# Substitutions in a minibinder against chemotaxis protein CheW

The target was chemotaxis protein CheW from Eubacteriales.

Target sequence: MENKEIKVLIFKINNQYYATDIKEVERILGYEVPTNLPDSPEFIEGVINHEGNILPVMSIAKKFNIQESDNKKNAKIVVIKEVQNKIGVIVDVVSEVRNIYLKDIEQPPEIISEVSKRYIEGLIKLENKIIIFLNLGKILTDEEREAILN

Starting binder sequence: SDFNGPLPIAFVKFKDQVVAFVFDKKGEVVYLGQIDYENFAKAIAKAVKKMSKEDAEKAIEQLKRVFEEHGLDFEKFLKLLKQQ

Modelled complex:
Amino acid sequence: MENKEIKVLIFKINNQYYATDIKEVERILGYEVPTNLPDSPEFIEGVINHEGNILPVMSIAKKFNIQESDNKKNAKIVVIKEVQNKIGVIVDVVSEVRNIYLKDIEQPPEIISEVSKRYIEGLIKLENKIIIFLNLGKILTDEEREAILN
Amino acid sequence: SDFNGPLPIAFVKFKDQVVAFVFDKKGEVVYLGQIDYENFAKAIAKAVKKMSKEDAEKAIEQLKRVFEEHGLDFEKFLKLLKQQ
């Protein structure tokens, strides 16, 4: 039986829980309103200043076409590690960091498109919740990254 | 699950929660998350408005089958969809 574990960051957007490998996460920042970025994809909220550098910030709610929370009281920006092009992801709540056995991460439904297979890695059934396991490092295509940078 | 209709759809049920994976034919996400009848109806309404009448009717029939397979209230969803 496979005994390998990973640590995941569990976060919430509206009523849905998601997780990503903690190795994908550089930092967790308090929410601040991004400065609008013209000509970017709709799910890019804008940019913020992160340690003297421009950080693009995206909304998973807009990318997944679910209702955005009106309440930003506990919102965070999860900064994703990248070699060249860091991004921030807006989440409504950071819930916890947790160890998950790899064997307990279920395959996503087979109908997942080739586009979405890049970042929808699986499902975790934990307690009373389905948690959608994402690779946040791959949530943007190369084309989308270029649109943000240019 | 229905791959062959105008909306590739899968529902995953665990205890009292149902999570929907819905995509358009281009592979873009139509809805990805826990089913909230009002929000789900809004997302489906946006997707079907981009379809022909024939494809929209097929999508609604797909949703009916998937709702019934998972014990969900299709008539409640349909009422909300029609309000959009």
């Amino acid at each position: 039986m496979e005994n390998k574990e990973i640590k995941v960051l569990i976060f919430k957007i509206n009523n849905q829980y998601y997780a990503t490998d903690i190795k994908e996460v550089e930092r967790i920042l308090g929410y601040e309103v991004p400065t609008n970025l013209p000509d970017s994809p709709e799910f890019i909220e804008g940019v913020i200043n992160h340690e003297g550098n421009i950080l693009p910030v995206m909304s998973i709610a807009k990318k997944f076409n679910i209702q955005e929370s009106d309440n930003k009281k506990n919102a965070k920006i999860v900064v994703i590690k990248e070699v060249q092009n860091k991004i921030g992801v807006i989440v409504d709540v950071v819930s916890e960091v947790r160890n998950i056995y790899l064997k307990d991460i279920e395959q996503p439904p087979e109908i997942i498109s080739e586009v979405s297979k890049r970042y929808i890695e699986g499902l975790i059934k934990l307690e009373n919740k389905i948690i959608i396991f994402l690779n946040l490092g791959k949530i943007l295509t190369d084309e989308e990254r270029e649109a943000i940078l240019n | 699950s229905d791959f062959n209709g105008p909306l590739p759809i899968a529902f995953v049920k665990f205890k009292d929660q149902v999570v929907a994976f819905v995509f358009d034919k281009k592979g873009e996400v139509v809805y990805l998350g826990q089913i909230d009848y009002e929000n789900f109806a809004k997302a489906i309404a946006k997707a079907v408005k981009k379809m022909s009448k024939e494809d929209a009717e097929k999508a609604i029939e797909q949703l009916k089958r998937v709702f019934e397979e998972h014990g969900l209230d299709f008539e409640k969803f349909l009422k909300l969809l029609k309000q959009q």

All structures and binding outcomes described here were predicted by computer, and none was measured.

## V12L and F21V

The first mutant, V12L with F21V, was expected to be a much weaker binder than the starting design. The binder's Phe21, on strand 2, had rested against the target's Pro109, Ile112 and Leu123, whereas valine reached only Ile112. On strand 1, Leu12 kept the target's Leu123 but traded Ile130 for Pro109. Removing the ring probably left this hydrophobic patch underfilled, although either substitution could have contributed.

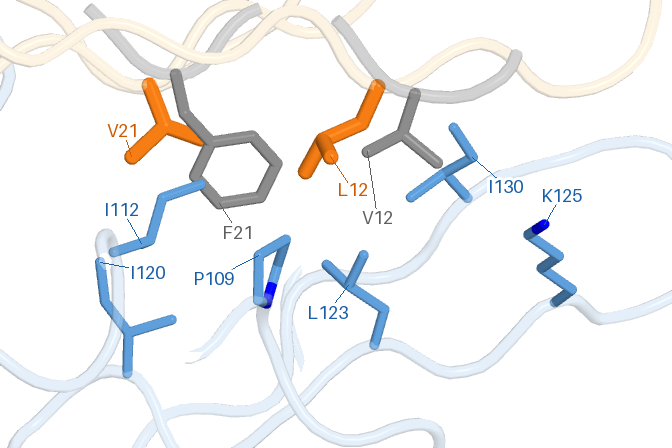
V12L and F21V, with old side chains in gray, new ones in orange and target residues, including Pro109, Ile112, Leu123 and Ile130, in blue. Only one of the repeated predictions is pictured each time, with dashes for its possible hydrogen bonds; a bond that most other predictions lack is treated as absent in the text.

## Q17K and V19K

With Q17K and V19K, predicted affinity was far lower, and the binder could not be placed reliably. Both of these strand 2 residues had lain against the target's Ile130, and Gln17 had also hydrogen-bonded to its backbone and touched Lys129. Two positive charges were plausibly a poor match for a hydrophobic side chain next to a lysine.

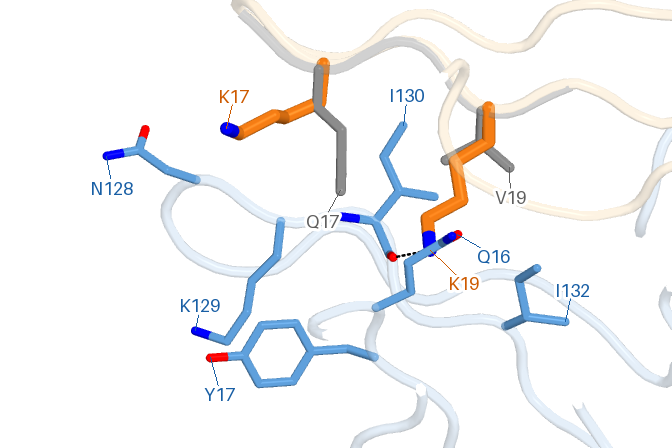
Q17K and V19K beside the target's Gln16, Lys129 and Ile130.

## P8R and F14N

P8R and F14N, both on strand 1, were together expected to help, and this mutant became the running best. Pro8 had only grazed the target's Ile111, while the longer arginine lay against Ile111 and Val115. Phe14 had covered the target's Lys125, Asn128, Lys129 and Ile130; asparagine kept Ile130 and hydrogen-bonded to the Lys129 backbone, which may have suited this polar turn better.

Elsewhere, the binder's Gln17 gained a hydrogen bond to the target's Gln16, and its Lys46 formed a salt bridge with the target's Glu42.

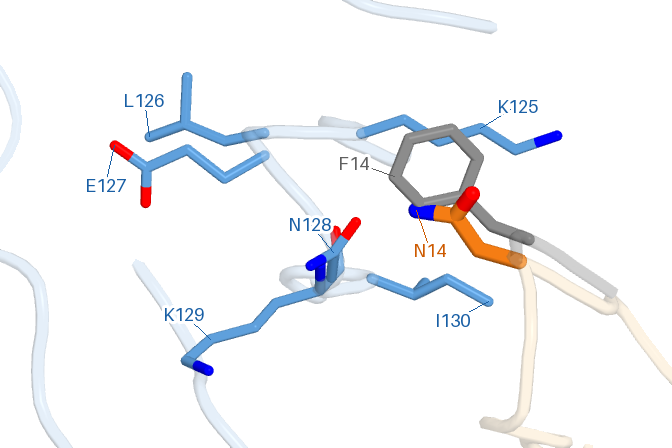
F14N at the target's turn from Lys125 to Ile130.

## Q34V and K46R

Combining Q34V with K46R made the modelled interaction weaker than in the running best. Val34, on strand 3, retained the backbone hydrogen bond to the target's Gln16. Arg46, on helix 1, kept a positive charge but lost the Glu42 salt bridge and merely brushed the target's Asn65. The binder's Gln17 also let go of Gln16, and its Phe21 of Ile132, so the cost may have been spread across several sites.

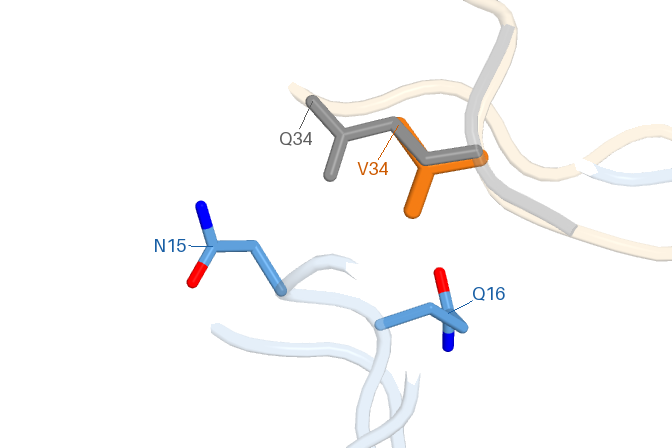
Q34V next to the target's Asn15 and Gln16.

## I9L, A10L and L32Q

The predicted effect of I9L, A10L and L32Q was strongly negative, and no dependable binding position emerged. On strand 1, Ile9 had been marginal, but Ala10 had sat against the target's Pro109 and Ile112, where leucine may not have fitted. Leu32, on strand 3, had contacted the target's Phe64, Ile120 and Ile132, unpromising surroundings for a polar amide. These possible causes could not be separated.

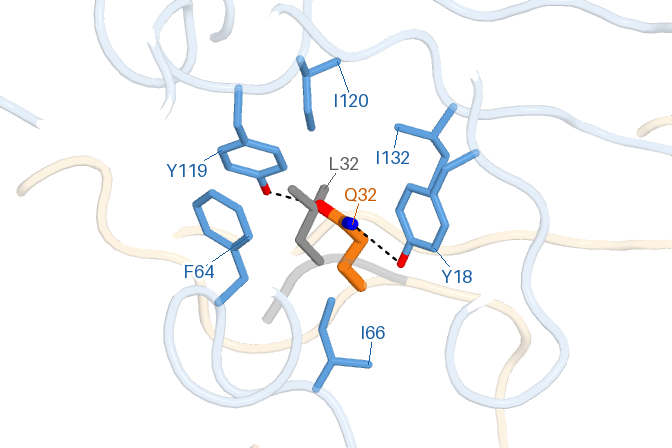
L32Q among the target's Tyr18, Phe64, Ile120 and Ile132.

## S1K and Q34E

S1K with Q34E was expected to hurt. The binder's first residue skimmed the target's Ile111 as either serine or lysine, and Glu34 preserved the backbone hydrogen bond to Gln16. Both substitutions introduced charge, but the contacts did not explain the decline.

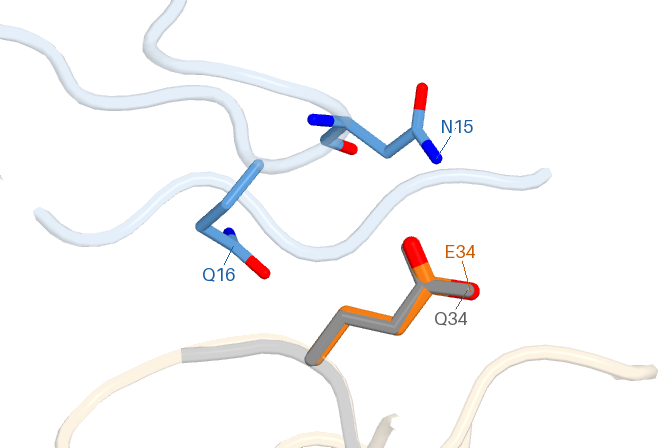
Q34E alongside the target's Asn15 and Gln16.

## D2N, L32F and K46W

Predicted affinity was lower for the mutant carrying D2N, L32F and K46W. Asn2, like the aspartate, hardly met the target's Ile111. Phe32 retained the leucine's hydrophobic partners and added Leu134, but lost the backbone hydrogen bonds to the target's Tyr18 and Phe64, while the binder's Tyr31 came away from Ile66. Trp46 gave up the salt bridge and found no lasting partner.

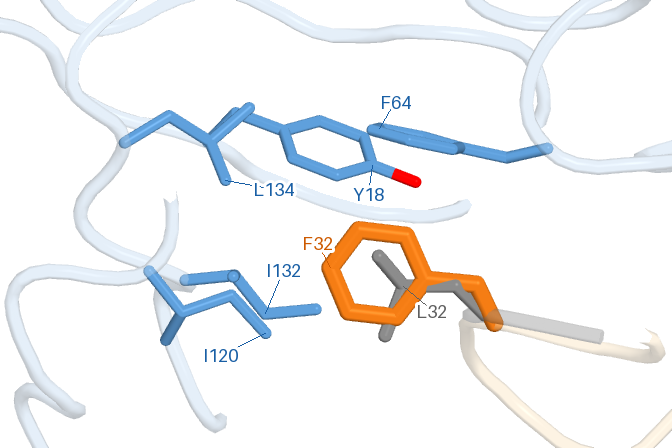
L32F with the target's Phe64, Ile120, Ile132 and Leu134.

## L32F and K46A

Paired with K46A, L32F gave a mutant expected to be a weaker binder. The ring touched the target's Phe64, Ile66, Tyr119 and Ile120, yet both backbone hydrogen bonds and the binder's Tyr31 contact with Ile66 again disappeared. That repetition suggested that the bulky ring displaced strand 3. However, Ala46 also removed the salt bridge, so phenylalanine was never tested in isolation.

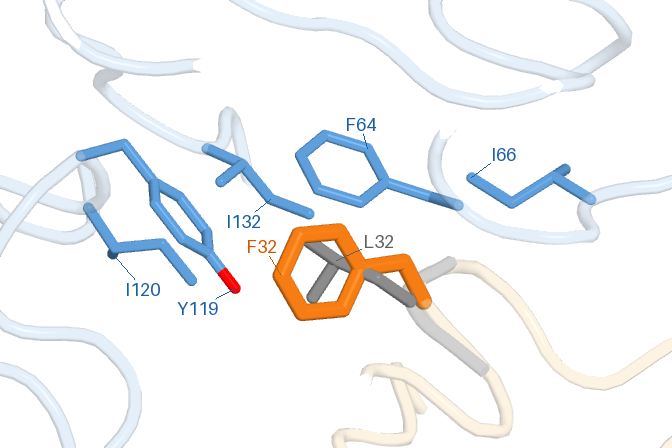
L32F near the target's Phe64, Ile66, Tyr119 and Ile120.

## F3L, L32V and A43M

The modelled interaction got stronger with F3L, L32V and A43M, which were carried forward in the new running best. Leu3 largely gave up the phenylalanine's contacts with the target's Glu110 and Ile111. Val32 lost Tyr18, Ile120 and Ile132, but kept both its packing and its backbone hydrogen bond with Phe64. On helix 1, Met43 settled against the target's Asn65, which alanine had scarcely reached.

The binder's Asn14 and Asn39 gained hydrogen bonds to the backbones of Glu127 and Asn65, respectively. These gains may have outweighed the losses, though no single substitution could be credited. The Lys46 salt bridge vanished too, so it was apparently dispensable.

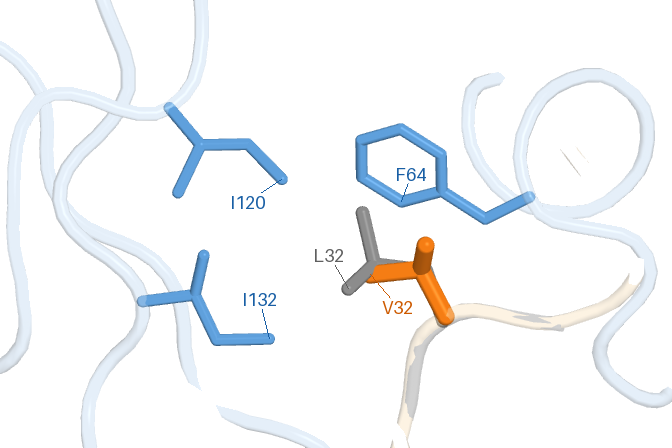
L32V with the target's Phe64, Ile120 and Ile132.

## R8Y, Q17I and Y31F

For R8Y, Q17I and Y31F, the predicted effect was negative relative to the new running best. Tyr8 lay against the target's Ile111 and Val115, where arginine now made only glancing contact, and Phe31 kept Ile66. Ile17 still touched Ile130 but lost Lys129 and could not form the glutamine's hydrogen bonds to Gln16 and the Ile130 backbone. This was a plausible cause, although the binder's Val12 and Lys15 also lost contacts.

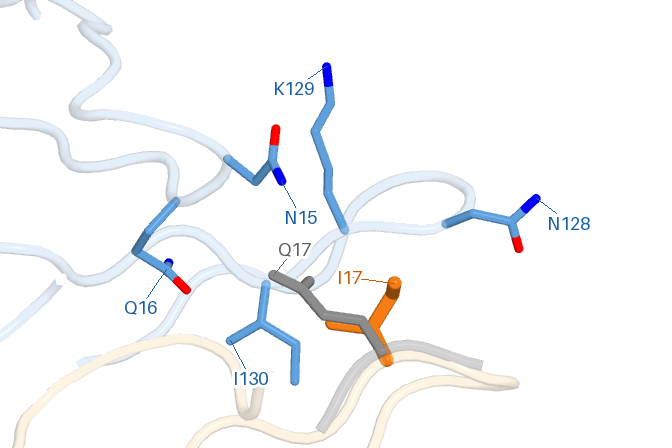
Q17I beside the target's Gln16, Lys129 and Ile130.

## V29D, Y31Q and D36S

Together, V29D, Y31Q and D36S were expected to hurt badly. Asp29, in the loop before strand 3, maintained the contacts with the target's Phe64 and Asn65 and added a salt bridge to Lys117. Gln31 lost the tyrosine's packing on Ile66, and Ser36 lost a faint touch with Gln67. Placing a charge against Phe64 and uncovering Ile66 probably cost more than the salt bridge returned.

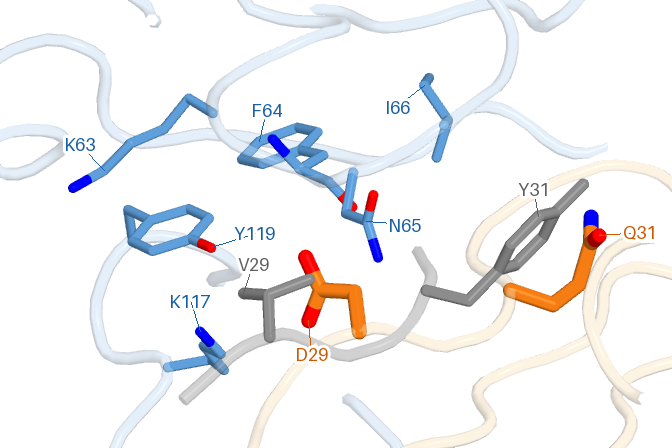
V29D and Y31Q near the target's Phe64, Asn65, Ile66 and Lys117.

## F23W and D36E

F23W with D36E left predicted affinity about level, and the running best stood. Trp23, on strand 2, added the target's Ile120 to the phenylalanine's contacts with Ile112, Val115 and Ser116. In its loop, Glu36 reached a hydrogen bond with the target's Asn15, but the binder's Ala10 lost Ile112. There seemed to be room for a larger ring, without net benefit in this pairing.

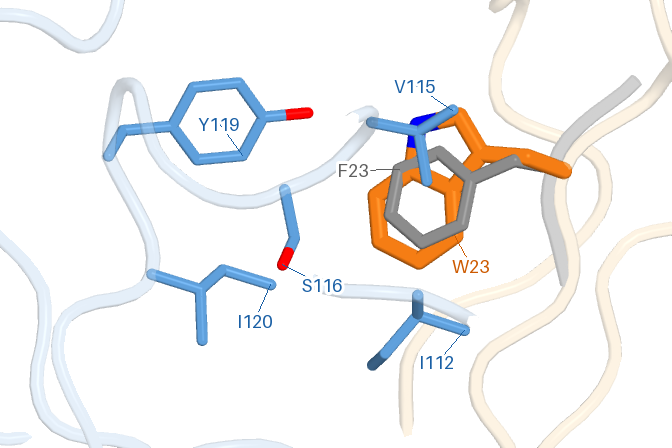
F23W against the target's Ile112, Val115, Ser116 and Ile120.

## R8E and K15R

The modelled interaction was essentially unchanged by R8E and K15R, and neither was retained. Glu8 leaned on the target's Ile111, and Arg15, in the turn between strands 1 and 2, touched Asn128 as lysine had. Tolerance of a charge reversal suggested that position 8 did not depend on being positive.

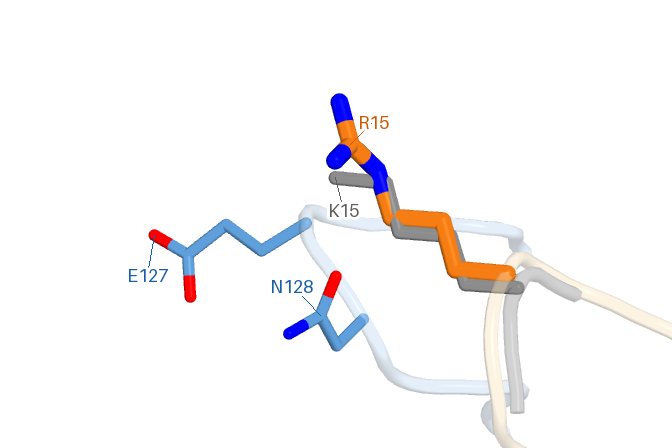
K15R by the target's Glu127 and Asn128.

## L3M and V19T

L3M with V19T was expected to make little difference and was not kept. Met3 made fuller contact with the target's Ile111 than leucine had. Thr19, similar in shape to valine, stayed on Ile130 and hydrogen-bonded to the target's Gln16. The binder's Gln17 lost its own bond to Gln16, so this may simply have been an exchange of partners.

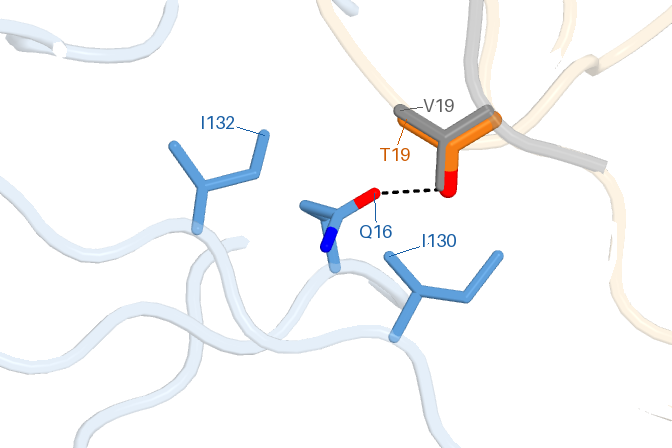
V19T with the target's Gln16, Ile130 and Ile132.

## F21V and G33A

Predicted affinity was much lower with F21V and G33A, and the complex had no reliable arrangement. In the running best, Phe21 spanned the target's Ile112, Ile120, Leu123 and Ile132. Gly33, on strand 3, lay just within reach of Gln16 and Ile66, where an added methyl might have caused crowding. Both F21V mutants fared very poorly, pointing toward the ring's importance without isolating it.

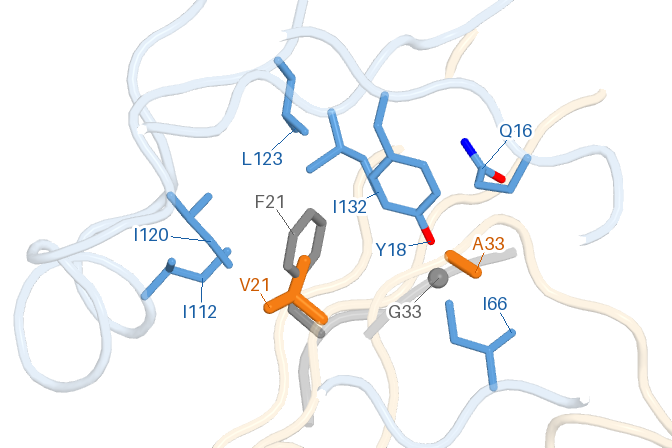
F21V and G33A with the target's Gln16, Ile66, Ile112, Ile120, Leu123 and Ile132.

## K15G, V19T and V32I

The predicted effect of K15G, V19T and V32I was roughly neutral, so the running best remained. Gly15 gave up the target's Asn128, and Thr19 again took over the Gln16 hydrogen bond from the binder's Gln17. Ile32 reproduced valine's packing and backbone bond with Phe64, suggesting that either branched side chain fitted.

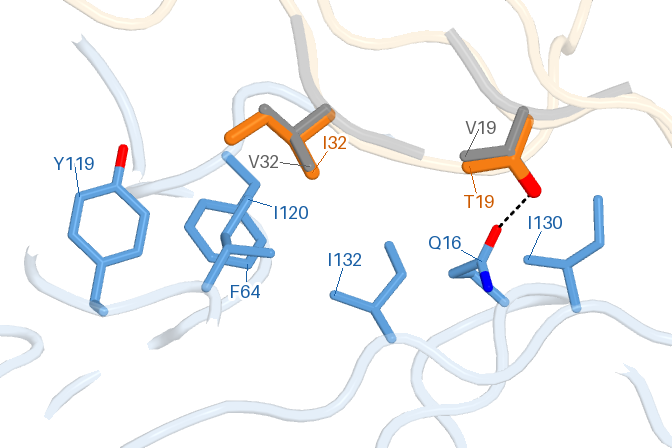
V32I and V19T near the target's Phe64, Gln16 and Ile130.

## The final design

The best design overall carried F3L, P8R, F14N, L32V and A43M. It was expected to be a much stronger binder than the starting design, and its interface was modelled with confidence.

Final binder sequence: SDLNGPLRIAFVKNKDQVVAFVFDKKGEVVYVGQIDYENFAKMIAKAVKKMSKEDAEKAIEQLKRVFEEHGLDFEKFLKLLKQQ

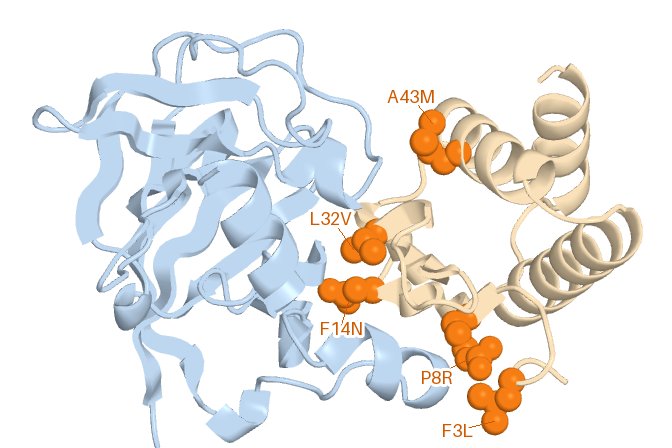
The whole final complex, with the target in pale blue, the binder in pale orange and side chains that differ from the start as orange spheres.

## What this target wants from a binder

The predictions favored a hydrophobic center, with the binder's Phe21 against the target's Ile112, Ile120, Leu123 and Ile132, and phenylalanine or tryptophan at position 23 over Ile112 and Val115. Compact binder residues completed it: Ala10, Val12, and valine or threonine at 19.

At the target's Glu127 to Ile130 turn, the favored binder side chains were the amides Asn14 and Gln17, which hydrogen-bonded to target backbone. On the other side, the predictions favored Val29 and valine or isoleucine at 32 against the target's Phe64, an aromatic residue at 31 on Ile66, and Met43 beside Asn65. Binder positions 8 and 15 appeared more permissive.

Since substitutions were always tested in groups, the cautions were inferences. The predictions argued against shrinking Phe21, placing lysines at 17 and 19, putting charged or polar residues at 29, 31 and 32, and using phenylalanine at 32. Keeping Ala10, Gly33 and Gln34 also looked prudent. Extra contacts or a new salt bridge did not raise predicted affinity when existing packing or backbone hydrogen bonds to the target's Phe64 to Ile66 stretch were lost.